User: Which surface of the target does this nanobody cover? The target is ORF26 from Fowl aviadenovirus A: MLPPIGCDRLPEFDVVCPRDWIGFQSKCYYFSESESNWSEAEKFCRQQEAELAVPRSEEEKEFLLRQCGTGTNWLGVTRKSKDGADWVDASYDDYVPWYEIRGGGDCVYLNGDRVTSAYCDTQKLFVCSCQDSYSYWLENK
The starting nanobody is: DVQLVESGGGLVQPGGSLRLSCAASESITDRMSLAWYRQGPGEQRELVAVIQGGGSKNYADSVKGRFTISRDNAKNMVYLLMSNLRPEDTAVYYCNRGKREPWGQGTQVTVSS

Backbone model:
Amino acid sequence: MLPPIGCDRLPEFDVVCPRDWIGFQSKCYYFSESESNWSEAEKFCRQQEAELAVPRSEEEKEFLLRQCGTGTNWLGVTRKSKDGADWVDASYDDYVPWYEIRGGGDCVYLNGDRVTSAYCDTQKLFVCSCQDSYSYWLENK
Amino acid sequence: DVQLVESGGGLVQPGGSLRLSCAASESITDRMSLAWYRQGPGEQRELVAVIQGGGSKNYADSVKGRFTISRDNAKNMVYLLMSNLRPEDTAVYYCNRGKREPWGQGTQVTVSS
Repeated sequence: MLPPIGCDRLPEFDVVCPRDWIGFQSKCYYFSESESNWSEAEKFCRQQEAELAVPRSEEEKEFLLRQCGTGTNWLGVTRKSKDGADWVDASYDDYVPWYEIRGGGDCVYLNGDRVTSAYCDTQKLFVCSCQDSYSYWLENK
Repeated sequence: DVQLVESGGGLVQPGGSLRLSCAASESITDRMSLAWYRQGPGEQRELVAVIQGGGSKNYADSVKGRFTISRDNAKNMVYLLMSNLRPEDTAVYYCNRGKREPWGQGTQVTVSS
């Protein structure tokens, strides 16, 4: 049975994500075609009014891993403490991963079937995310 | 530097419920992520539940659907409501902001008939 509030009772949205962005649950994702270091990737995403993607659920993490395949893609998670106990998201809120982050680097990326960390100045693809336009409209009406 | 003190553990029968509490020494904010971990006999400490900065919640697969994490910033408290408890939930439970040393003493939960 389809949700009754979905297509029939909501404002019509022809497109809820920008061209070339992929929708998943209430978000839109951009998978870059060019590599950059972490800081440049973060800046690019913010220029698109988005952020480097941060997994907030197991379903989102699995989606991101599947979409990236064999590529390596920066996420919006960085290590705040030298001892590696503290992580932050792109907004500098505390972030406690429920999954293993491998490696000893300060910047986190998707790496095949796992999440890994590396030196932030290395070159990798990256993923931006933002709220889709319908969800944005709901929260701001 | 926030210190966290766990309480509320005890002996419970299988199928029972228990609420653990974690009292913070300083104000907790919506930007902080606060988590419950547990360590069974001879096992490594494992993440059970987290309430992230920004409000999202994550759970270990073994407890999903049975445990609920919550917070009350006005009272500087984090809670873990455990339902439908099983013997394999027996462990010392710890509250932490990430994996920061030192860990508290924890609170023992024992599920046995």

Expert: It mainly covers a target loop running from S91 to W98, where acidic D93 and D94 precede the hydrophobic Y95, V96 and W98. The target's R56 and A85 lie at the edges. Both chains are numbered sequentially, without an antibody numbering scheme. All structures here are modeled, and every verdict on binding is a prediction drawn from them, not a measurement.

User: What happens with K to E at position 99, in the binder's CDR3?

Expert: Predicted binding is stronger, and this mutant becomes the incumbent. Lysine and glutamate both merely graze the target's A85, so the contacts don't explain the gain.

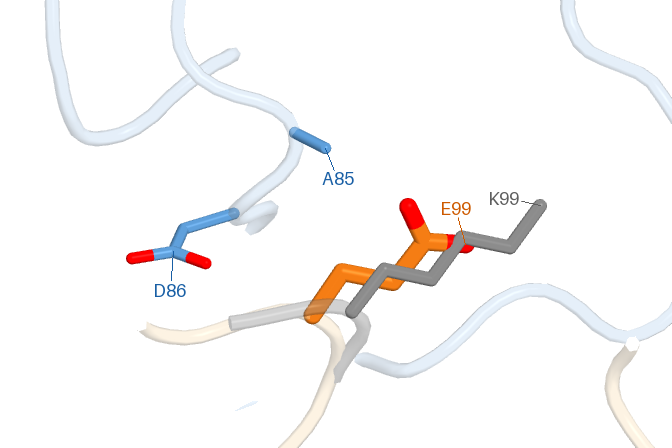
K to E at position 99 near target A85 and D86, with the old side chain gray, the new one orange and target residues blue. Each close-up shows one of several predicted models, with close polar atoms joined by dashes; a bond that most other predictions lack is treated as absent in the text.

User: And Q to Y at position 52, in CDR2?

Expert: Predicted affinity falls sharply. The glutamine rests against target Y95 and hydrogen-bonds to the backbone of V96, whereas the mutant has no reliable placement. A rigid ring probably cannot reproduce the amide's bond.

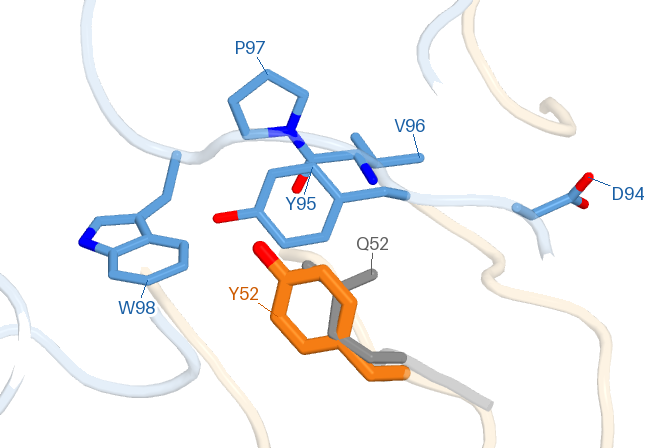
Q to Y at position 52, overlaid on the earlier pose, with target D94 through W98.

User: How about N to P at position 58, also in CDR2?

Expert: It comes out far behind in the prediction. The asparagine lies against target W98, and with proline the model settles on no clear binding mode. Proline removes the side-chain amide and constrains the backbone, and either could matter.

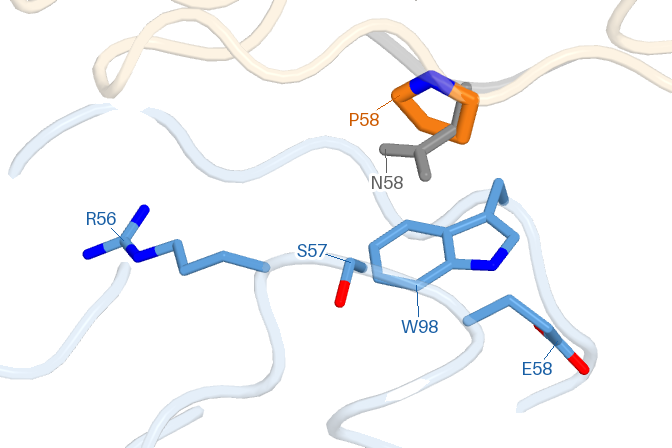
N to P at position 58, overlaid on the earlier pose, with target R56, S57, E58 and W98.

User: What does R to N at position 31 do in CDR1?

Expert: Predicted binding is much weaker. Arginine forms a salt bridge with target D93 and a backbone-to-backbone hydrogen bond with D94. Asparagine still touches D93 but makes neither. Binder S33 also loses its backbone bond to D94, and binder R100 its contact with D86, though binder S56 gains contact with target R56. The charge pair seems to steady its surroundings.

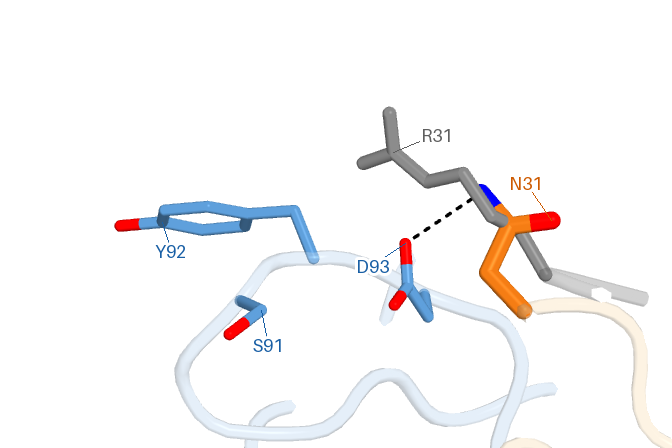
R to N at position 31, with target S91, Y92 and D93.

User: What about G to A at position 53 together with E to G at position 101?

Expert: The pair is superior by the score, and both edits join the incumbent. In CDR2, alanine's methyl group meets target D93, where glycine had no lasting contact. Position 101, in CDR3, stays essentially clear of the target with either residue. Binder R97 now nestles against D94, and binder E99 gains a backbone hydrogen bond to D86. A snugger fit is plausible, but neither edit can be credited alone.

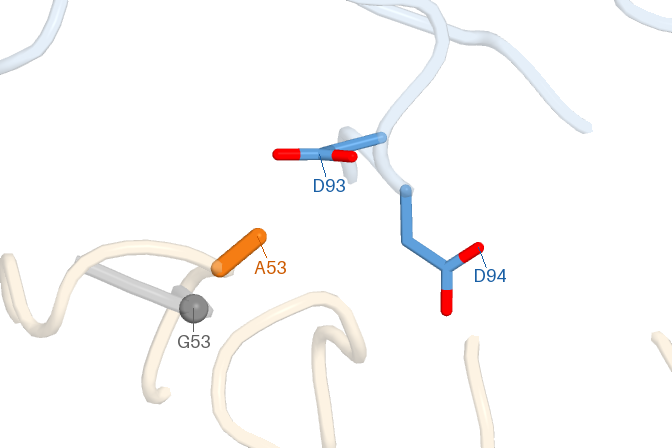
G to A at position 53, with target D93 and D94.

User: Suppose Q to L at position 52 comes with R to K at position 97.

Expert: That is predicted to be very harmful, and the model cannot place the mutant with confidence. Leucine cannot make glutamine's side-chain bond to the backbone of target V96. In CDR3, lysine keeps the charge of the arginine that pairs with target D94, but is shorter and lacks its flat, multiply bonding tip. Either edit could be responsible.

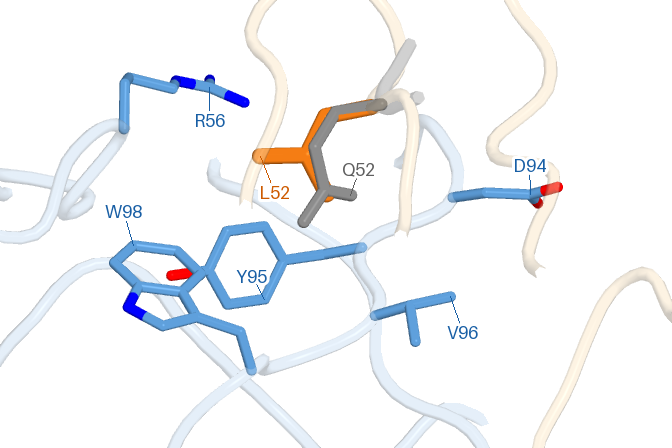
Q to L at position 52, overlaid on the earlier pose, with target R56, D94, Y95, V96 and W98.

User: And N to D at position 58?

Expert: Predicted affinity drops steeply, with no dependable pose. In the incumbent, the asparagine hydrogen-bonds to the backbone of target R56 as well as touching W98. Aspartate has nearly the same shape but, like proline, no side-chain donor, which suggests the amide itself matters.

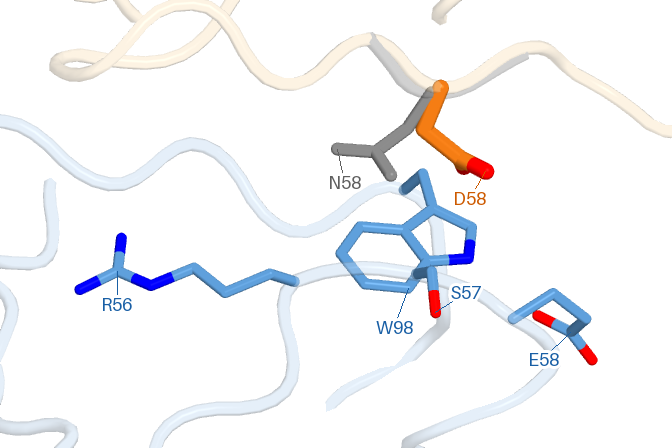
N to D at position 58, overlaid on the earlier pose, with target R56, S57, E58 and W98.

User: How does R to E at position 97 fare?

Expert: It is far inferior by the score, and its placement is uncertain. The arginine lies against target D94 and forms a salt bridge with it. Glutamate would put a negative charge there, probably turning attraction into repulsion.

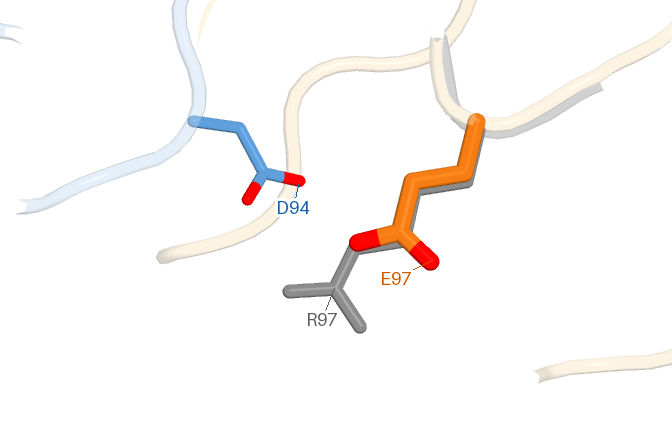
R to E at position 97, overlaid on the earlier pose, with target D94.

User: What of Y to S at position 59 with R to F at position 97?

Expert: This mutant lands far behind in the prediction, without a convincing pose. The CDR2 tyrosine only brushes target W98, while phenylalanine cannot keep the salt bridge to D94. That lost bridge is the likelier cause, although the edits are not separated.

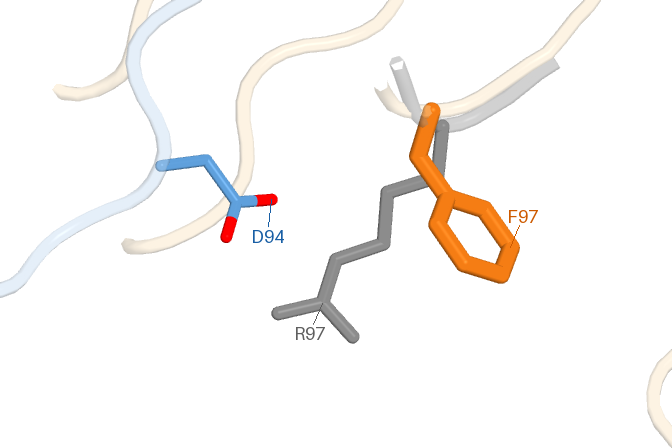
R to F at position 97, overlaid on the earlier pose, with target D94.

User: What about S to I at position 33, in CDR1?

Expert: Predicted binding weakens greatly. The serine fits against target D94 and V96, hydrogen-bonding to D94 through both its backbone and its hydroxyl. Isoleucine yields no trustworthy pose, perhaps because it lacks the hydroxyl and crowds a tight spot.

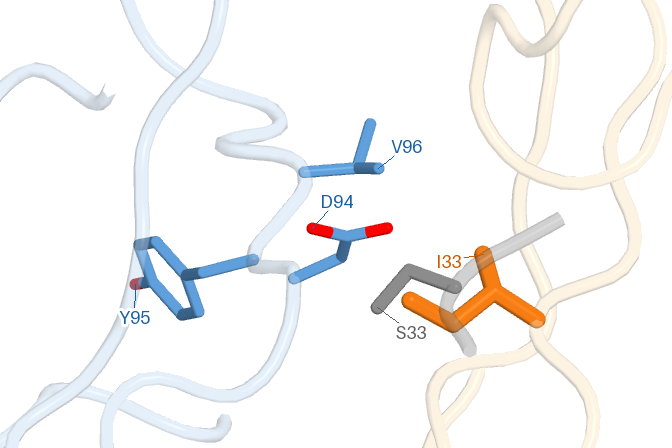
S to I at position 33, with target D94, Y95 and V96.

User: And R to Y at position 31?

Expert: The edit is predicted to be strongly harmful, and the binding mode becomes unclear. Tyrosine can donate a hydrogen bond, but it cannot replace arginine's salt bridge to target D93.

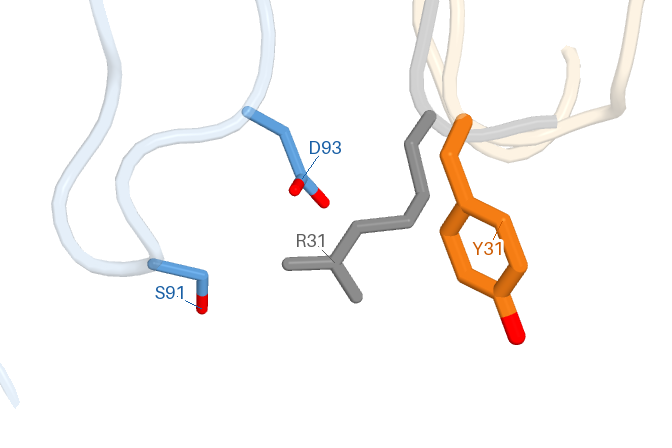
R to Y at position 31, overlaid on the earlier pose, with target S91 and D93.

User: How do V to S at position 50 and E to N at position 99 do together?

Expert: Predicted affinity falls a long way, and no firm pose emerges. The CDR2 valine makes a hydrophobic contact with target V96, for which small, polar serine is a poor substitute. Position 99 bonds to target D86 through its backbone, which asparagine could in principle still do. That points toward position 50 without isolating it.

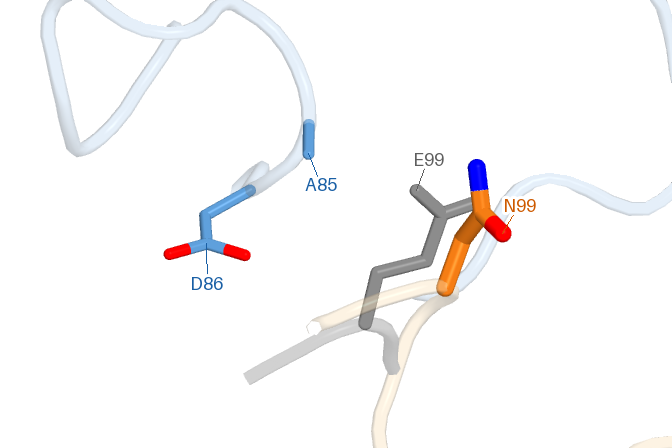
E to N at position 99, with target A85 and D86.

User: What happens with R to F at position 31?

Expert: It is much inferior by the score, with no credible placement. Like asparagine and tyrosine, phenylalanine gives up the salt bridge to target D93, so the missing positive charge is the simplest shared explanation.

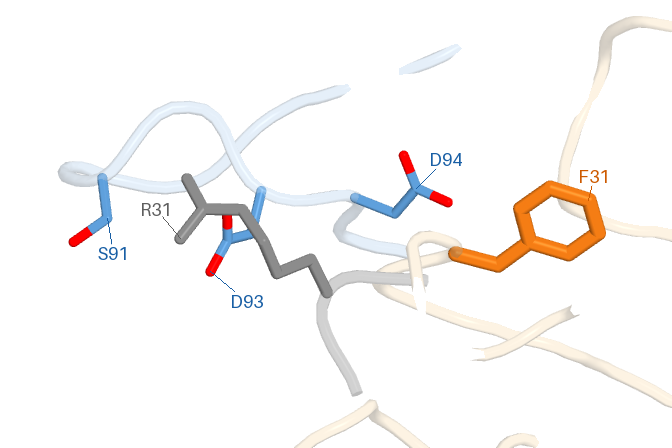
R to F at position 31, overlaid on the earlier pose, with target S91, D93 and D94.

User: And R to S at position 97 with G to S at position 98?

Expert: Predicted binding is far weaker. Serine 97 makes no persistent target contact, so the bridge to D94 is gone. Its CDR3 neighbor at 98 skims target D86 and V96 as glycine, and only D86 as serine. Binder S33 loses its backbone bond to D94, and binder R100 its contact and salt bridge with D86. Losing the arginine may loosen this whole network, though the edit at 98 could contribute.

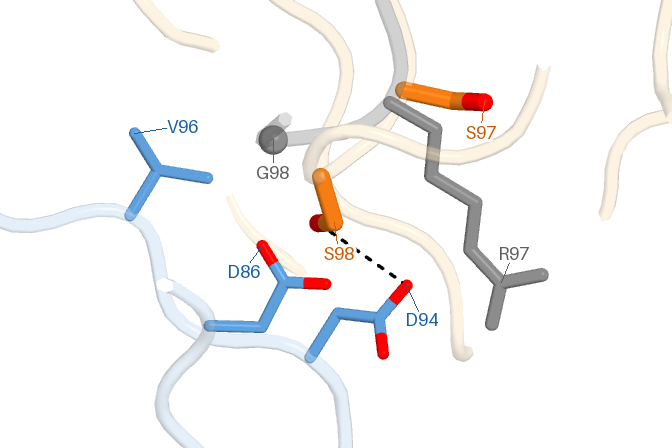
R to S at position 97 and G to S at position 98, with target D86, D94 and V96.

User: What about S to Y at position 56, in CDR2?

Expert: It comes out ahead in the prediction and becomes the incumbent. Serine hardly reaches the target's R56, whereas tyrosine lies against it. Aromatic rings pair well with arginine, so the added contact probably explains the gain.

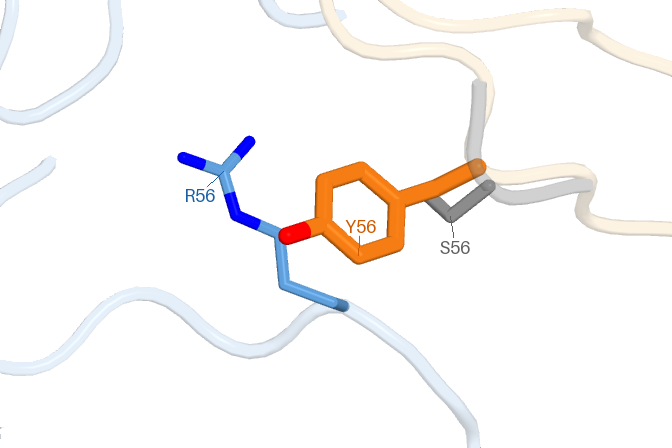
S to Y at binder position 56, with target R56.

User: Which design is best overall?

Expert: That last mutant, which carries G to A at position 53, S to Y at position 56, K to E at position 99 and E to G at position 101. Its modeled interface is confident, and its predicted binding is far stronger than the starting design's. Its sequence is: DVQLVESGGGLVQPGGSLRLSCAASESITDRMSLAWYRQGPGEQRELVAVIQAGGYKNYADSVKGRFTISRDNAKNMVYLLMSNLRPEDTAVYYCNRGERGPWGQGTQVTVSS

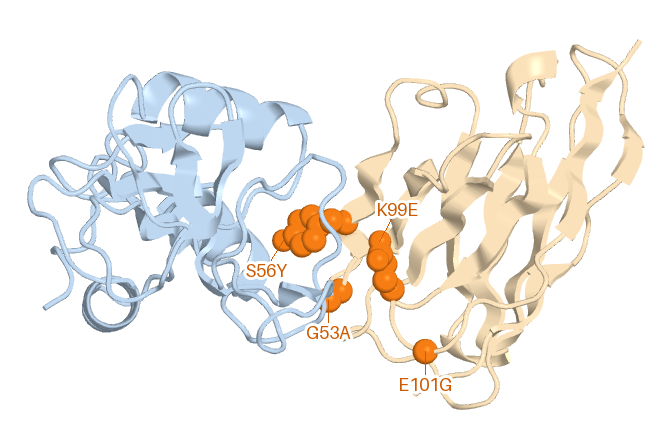
The final complex, with the target pale blue, the binder pale orange and side chains that differ from the start as orange spheres.

User: So what does this target want from a binder?

Expert: The predictions favor arginines facing its acidic residues: binder R31 at D93, R97 at D94, and R100 at D86 and D94. They favor a small hydroxyl at binder position 33 and amides at 52 and 58, which bond to the target's backbone. Binder V50 and L47 supply hydrophobic cover for target V96 and W98, though neither is tested alone.

The predicted gains come at the edges, from tyrosine at binder position 56, glutamate at 99, and alanine at 53 paired with glycine at 101. The models argue against removing the positive charge at 31, reversing it at 97, adding bulk at 33, or giving up the amides at 52 and 58.